Design review of a minibinder against [ribosomal protein bS18]-alanine N-acetyltransferase

Target, a gammaproteobacterial [ribosomal protein bS18]-alanine N-acetyltransferase: MTPLITTSDTINFRSIQDTDLEQVNAVEQRSAEHPWRKAHFADSLKSGYICELAEINGTPVGHCVMMAAAGEASILILTIDKLHQRQGIGRQLLQHMTQKATQSNCNTLLLEVRKSNNKAFNLYLHEGFSEIGIRKNYYPMGNGWEDAIVMAMELGYDDFN

Starting binder, 63 residues: MKEYERRLPAPDLRRLRLAKRYYKLMIRRGFPPKEIEDRYQTIEEMAEDYAEKYGLDAEEMLF

Co-folded model of the target and the binder:
Amino acid sequence: MTPLITTSDTINFRSIQDTDLEQVNAVEQRSAEHPWRKAHFADSLKSGYICELAEINGTPVGHCVMMAAAGEASILILTIDKLHQRQGIGRQLLQHMTQKATQSNCNTLLLEVRKSNNKAFNLYLHEGFSEIGIRKNYYPMGNGWEDAIVMAMELGYDDFN
Amino acid sequence: MKEYERRLPAPDLRRLRLAKRYYKLMIRRGFPPKEIEDRYQTIEEMAEDYAEKYGLDAEEMLF
Repeated sequence: MTPLITTSDTINFRSIQDTDLEQVNAVEQRSAEHPWRKAHFADSLKSGYICELAEINGTPVGHCVMMAAAGEASILILTIDKLHQRQGIGRQLLQHMTQKATQSNCNTLLLEVRKSNNKAFNLYLHEGFSEIGIRKNYYPMGNGWEDAIVMAMELGYDDFN
Repeated sequence: MKEYERRLPAPDLRRLRLAKRYYKLMIRRGFPPKEIEDRYQTIEEMAEDYAEKYGLDAEEMLF
């Protein structure tokens, strides 16, 4: 049963701390088709990546890990809790991360998405990403491999068009 | 300002610029040579498609 969250509830964003890792992992395991392990999140914190948690009334509803360096940001994972999907949380979390990348003086935001992940691909297109290429056989899939679509967005702190 | 920069629709121009930025990033970060070659080929195909669609010079759109 999906928890009841009304349209008046506010999504709050904050940095992931070590004490959040059990909850982040639980959301990841139930929500992603190809979940990260808890150790990946711990390594991300240790590496100084931008690790953000989306909450509604203190309940984790999604998370994102992003690396920003040399004017370029890369979203490494973005996961919305399966129990809270289709409530606009993915769009708002992505918009939050775009703001964080801009604040980190990045002019470009990059990501890879599985060719089969139509929901994420459509979210990224609607939020201003462009498909700019393919990395063939990038993701493991069952007995073989799956292509990654490479997507990117210009960030608005520079004077582009 | 080059002809394609004036005539490509904004989404297509952004896509071409972003593809070129990613190619340069791949070189800078030392991606495998085959992936870098494939990325350049993708940019060539993109430029050829835009040239056909909008009546432009594909070579002008390359590096």

The site lies mostly on the target's strands. It combines hydrophobic residues (Leu110, Ile132, Val150 and Ala152) with charged ones (Glu72, Arg135 and Glu154) and accessible backbone from Glu131 to Ile134. The binder meets it mainly with helix 2, supported by the following loop and helix 3.

All structures here are computer models, and the effects on binding are predicted from them, not measured. Each variant is made from the template, the best design up to that point.

Variant 1. The bottom line on Arg17Gln is poorer predicted binding. Arg17, on binder helix 2, forms a salt bridge with target Glu154. With glutamine the binder cannot be placed reliably on the target, so the loss of the charge pair is a plausible cause but only an inference. The starting design remains the template.

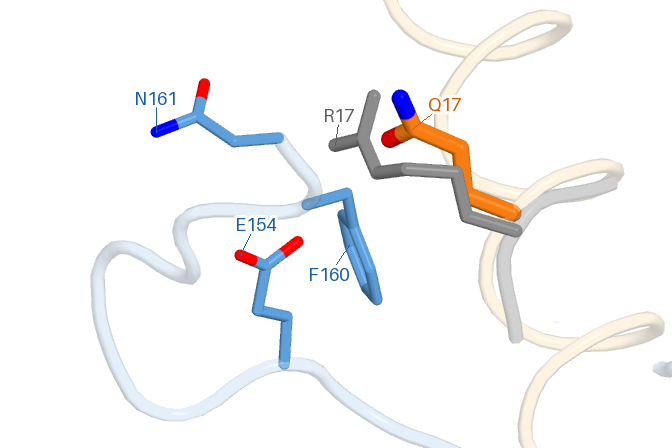
Arg17Gln, with the old side chain in gray, the new one in orange, and target Glu154, Phe160 and Asn161 in blue. These views use one predicted model apiece and draw its polar contacts as dashes; some don't hold up in repeat predictions, and the text doesn't count them.

Variant 2. Following Met46Ile, the complex is predicted to be less stable. Met46, on binder helix 3, has no lasting contact with the target, and the variant yields no dependable binding geometry. Contacts do not explain the result, though a β-branched side chain may disturb the binder's own packing.

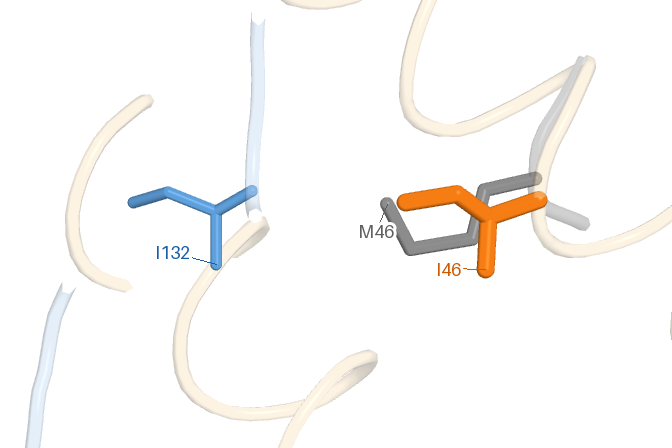
Met46Ile, shown with target Ile132.

Variant 3. The Leu25Ile variant is predicted to bind more tightly than the template. Both side chains rest against target Glu72 from helix 2, but binder Arg21, a turn away, now also packs against target Thr108. The different branching may settle this stretch of helix more snugly on the strands. Leu25Ile is carried forward.

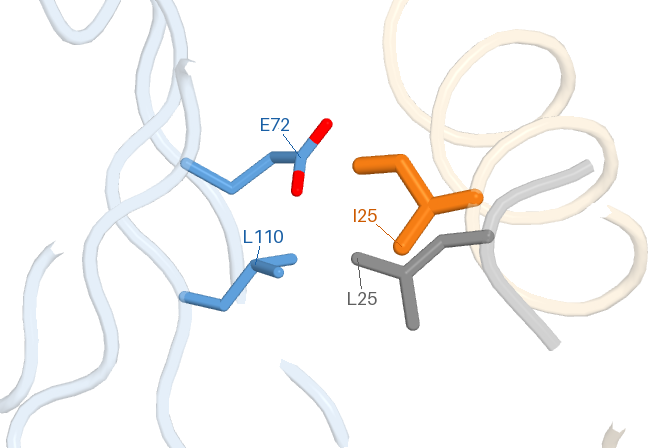
Leu25Ile, shown with target Glu72 and Leu110.

Variant 4. In the Arg21Lys variant, modelled binding is weaker than in the template. On helix 2, Arg21 hydrogen-bonds to the backbone of target Asn107, bonds to and packs against Thr108, and pairs with Glu154. Lysine keeps hydrogen bonds to Asn107 and Thr108 but loses the packing and the salt bridge, while binder Arg14 and Arg17 also let go of Glu154. A single amine probably cannot serve as many partners as arginine's broad guanidinium group.

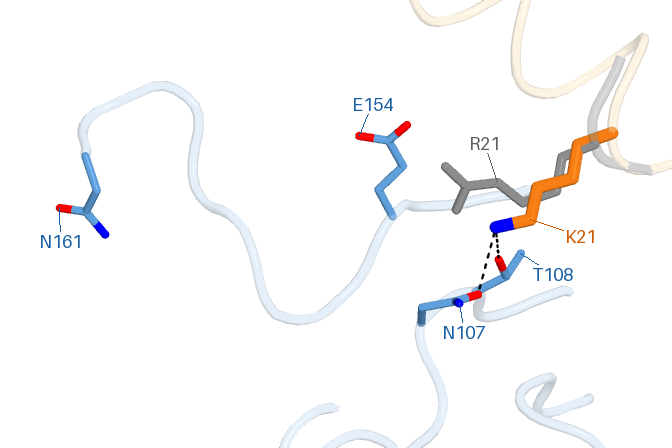
Arg21Lys, shown with target Asn107, Thr108, Glu154 and Asn161.

Variant 5. With Ile25His, the binder is expected to bind far less tightly. Ile25 lies against target Glu72, whereas the histidine variant has no trustworthy docked arrangement. Despite the acidic neighbor, this position seems to suit an aliphatic side chain better than a polar ring.

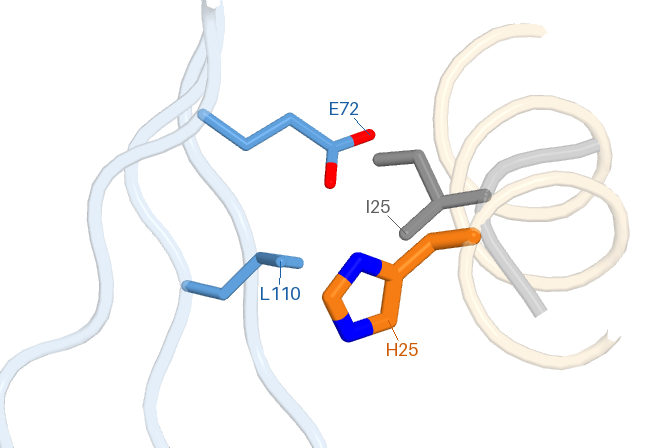
Ile25His, shown with target Glu72 and Leu110.

Variant 6. Glu35Ser, when placed in the template, shifts predicted binding unfavorably. Glu35, on helix 3, forms a salt bridge with target Arg135, and serine makes no persistent contact in its place. It is presumably too short, and it lacks the complementary charge.

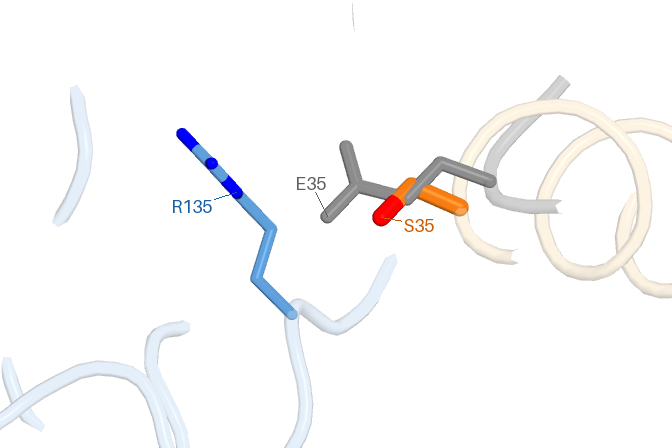
Glu35Ser, shown with target Arg135.

Variant 7. The bottom line on Asp38Asn is essentially unaffected predicted binding. Neither residue at this helix 3 position engages the target steadily, which may be why removing the charge matters so little. The template keeps Asp38.

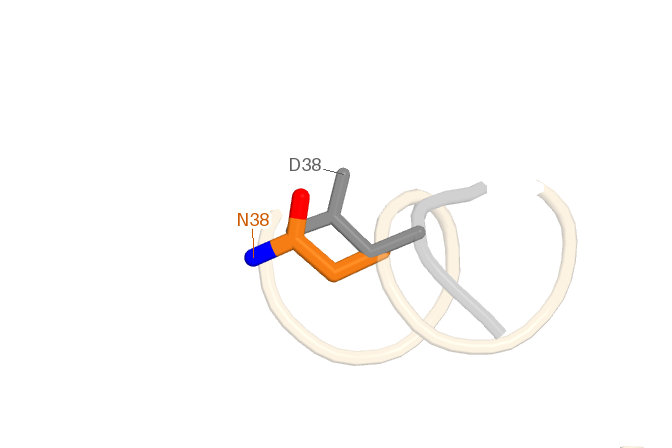
Asp38Asn, with no target residue near enough to be drawn.

Variant 8. Following Leu18Phe, the modelled complex is far less stable. Leu18, on helix 2, fits against target Ala152, Met153 and Glu154. With phenylalanine no reliable placement emerges, suggesting that the ring is too bulky for the space between helix and strand.

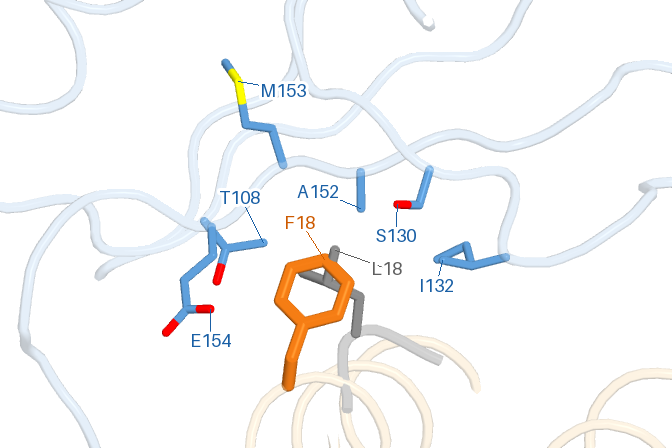
Leu18Phe, shown with target residues including Ala152, Met153 and Glu154.

Variant 9. The Arg15His variant is predicted to bind less tightly than the template. Histidine preserves this helix 2 position's hydrogen bond to the backbone of target Glu131 but gives up the packing against Ser130. Elsewhere, binder Arg29 gains a hydrogen bond to target Ser74, while Arg21 loses its packing with target Thr108 and Arg39 its bond to the target's Ile134 backbone. The losses appear to outweigh the gain.

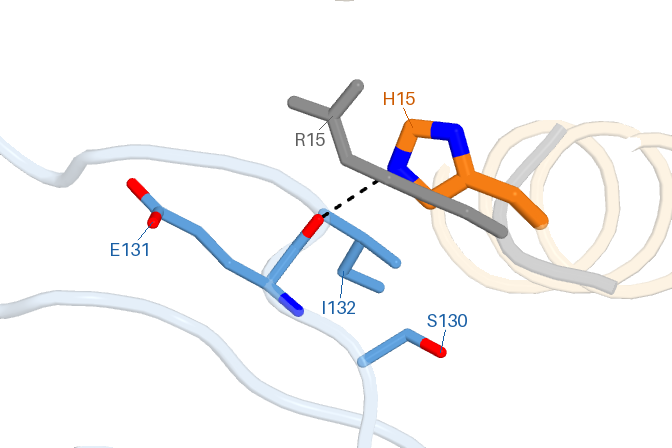
Arg15His, shown with target Ser130, Glu131 and Ile132.

Variant 10. In the Leu18Ile variant, computed binding is far weaker than in the template. Leucine's fit against target Ala152, Met153 and Glu154 gives way to a complex with no well-defined geometry. Isoleucine is the same size as leucine, so this result and the phenylalanine one together point to a requirement for shape as well as hydrophobicity.

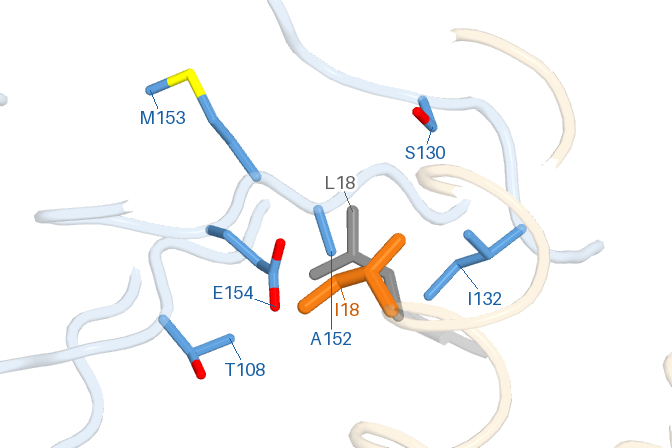
Leu18Ile, shown with target residues including Ala152, Met153 and Glu154.

Variant 11. With Ala19Leu, the binder is expected to bind less tightly. Either residue touches target Ile132 from helix 2. With leucine, however, binder Arg21 packs against target Glu154 instead of Thr108, Arg15 comes off target Ser130, and Arg39 loses its bond to the target's Ile134 backbone. The added bulk may nudge the binder out of position.

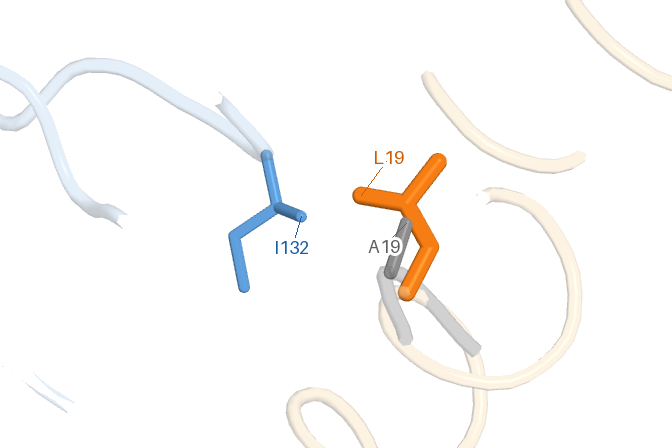
Ala19Leu, shown with target Ile132.

Variant 12. Arg29Lys, when placed in the template, leaves predicted binding about where it was. Lysine maintains the salt bridge from helix 2 to target Glu72, so either positive side chain seems to serve here, unlike at position 21. The template keeps Arg29.

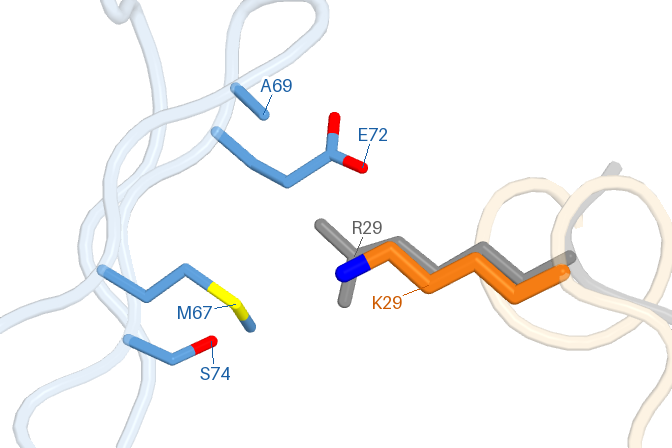
Arg29Lys, shown with target Met67, Ala69, Glu72 and Ser74.

Variant 13. The bottom line on Tyr22Met is much poorer predicted binding. Tyr22, on helix 2, covers the target's hydrophobic patch of Leu110, Ile132 and Val150. The methionine variant cannot be positioned with confidence, perhaps because a thin, flexible chain is no substitute for a broad, rigid ring.

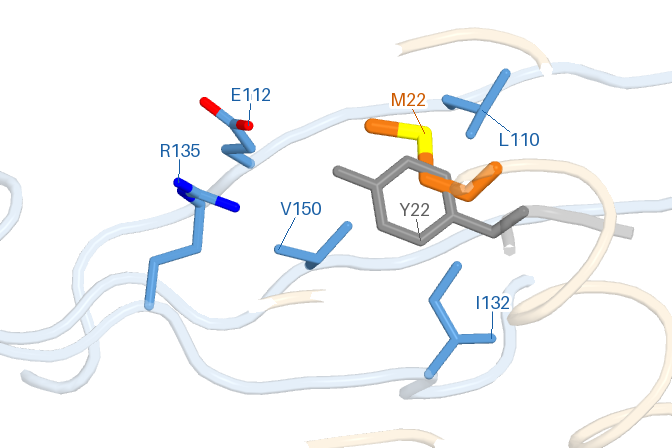
Tyr22Met, shown with target residues including Leu110, Ile132 and Val150.

Variant 14. Following Arg21Asn, the complex is predicted to be far less stable. Arginine ties together target Asn107, Thr108 and Glu154, while asparagine yields no credible bound arrangement. Given the smaller penalty for lysine, both reach and positive charge probably matter, and asparagine offers neither.

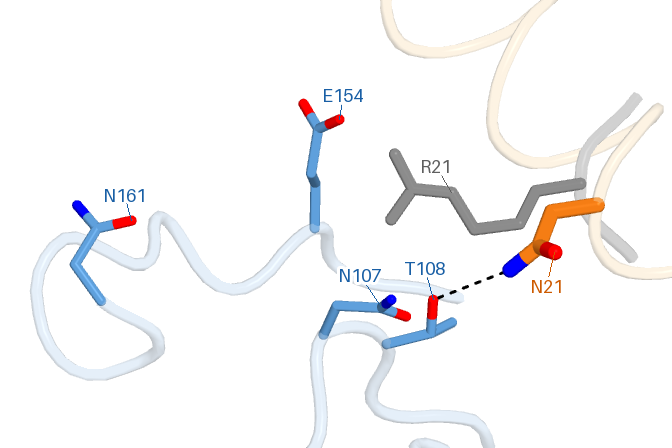
Arg21Asn, shown with target Asn107, Thr108, Glu154 and Asn161.

Variant 15. The Arg14Tyr variant is predicted to bind far less tightly than the template. Arg14, on helix 2, leans on target Glu154, and with tyrosine the binder's placement becomes uncertain. That contact alone hardly explains so large an effect, although losing positive charge beside an acid and adding a stiff ring could both contribute.

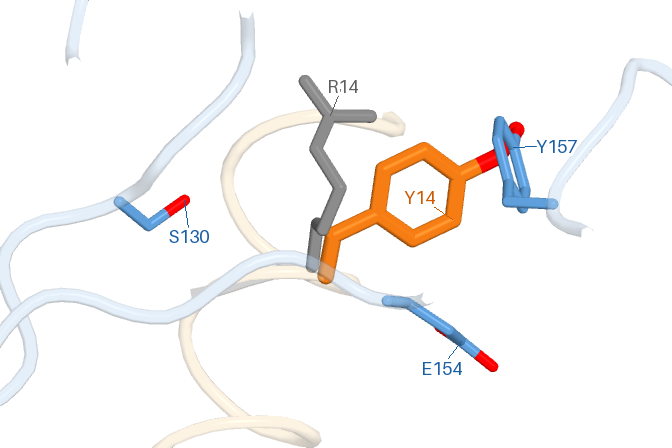
Arg14Tyr, shown with target Ser130, Glu154 and Tyr157.

Variant 16. In the Arg39Gln variant, modelled binding is far stronger than in the template. In the template, Arg39 on helix 3 hydrogen-bonds to the backbone of target Ile134, whereas glutamine bonds to the backbone of Ile132. A shorter, neutral amide may meet the strand more easily and avoid repulsion from target Arg135, though the exchange of bonds does not by itself explain the size of the gain. Arg39Gln is carried forward.

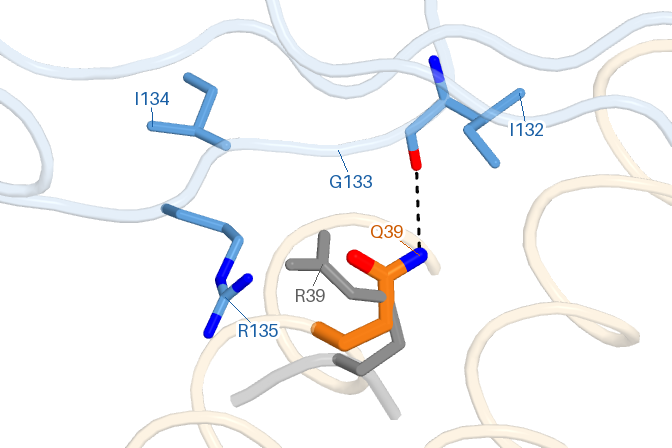
Arg39Gln, shown with target Ile132, Gly133, Ile134 and Arg135.

The best design overall carries Leu25Ile and Arg39Gln. Its interface is modelled with confidence, and its predicted binding is far better than that of the starting design.

Final binder: MKEYERRLPAPDLRRLRLAKRYYKIMIRRGFPPKEIEDQYQTIEEMAEDYAEKYGLDAEEMLF

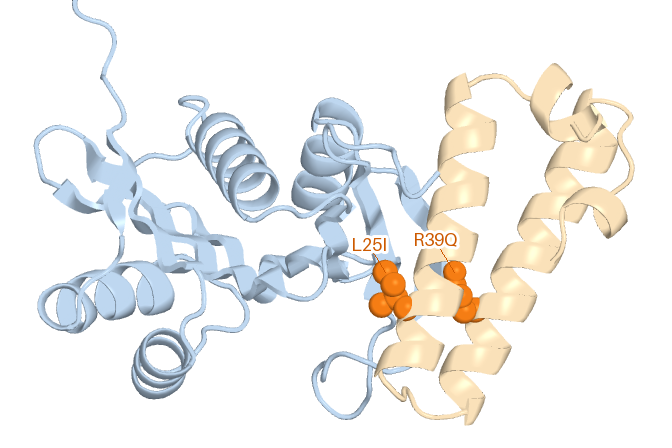
The whole final complex, with the target in pale blue, the binder in pale orange, and the Leu25Ile and Arg39Gln side chains as orange spheres.

The predictions favor a closely fitted hydrophobic center on binder helix 2: leucine at 18 against target Ala152 and Met153, a small alanine at 19 against Ile132, and tyrosine at 22 across Leu110, Ile132 and Val150. At binder position 25, beside target Glu72, they prefer isoleucine to leucine.

Around that center, they favor arginine at 21 for target Thr108 and Glu154, arginine at 15 for Ser130 and the Glu131 backbone, and positive side chains at 28 and 29 for Glu72, with lysine acceptable at 29. Binder Phe31 and an acidic residue at 35 meet target Arg135, and glutamine at 39 bonds to the target's Ile132 backbone. Binder Arg28 and Phe31 are untested, so their roles rest on contacts alone.

The predictions disfavor reshaping position 18, enlarging 19, shortening 21, removing the ring at 22, putting histidine at 15 or 25, and dropping the acid at 35. They also support keeping binder Arg14, Arg17 and Met46. None has a steady contact in the final interface, yet the mutation tried at each weakens predicted binding in an earlier template.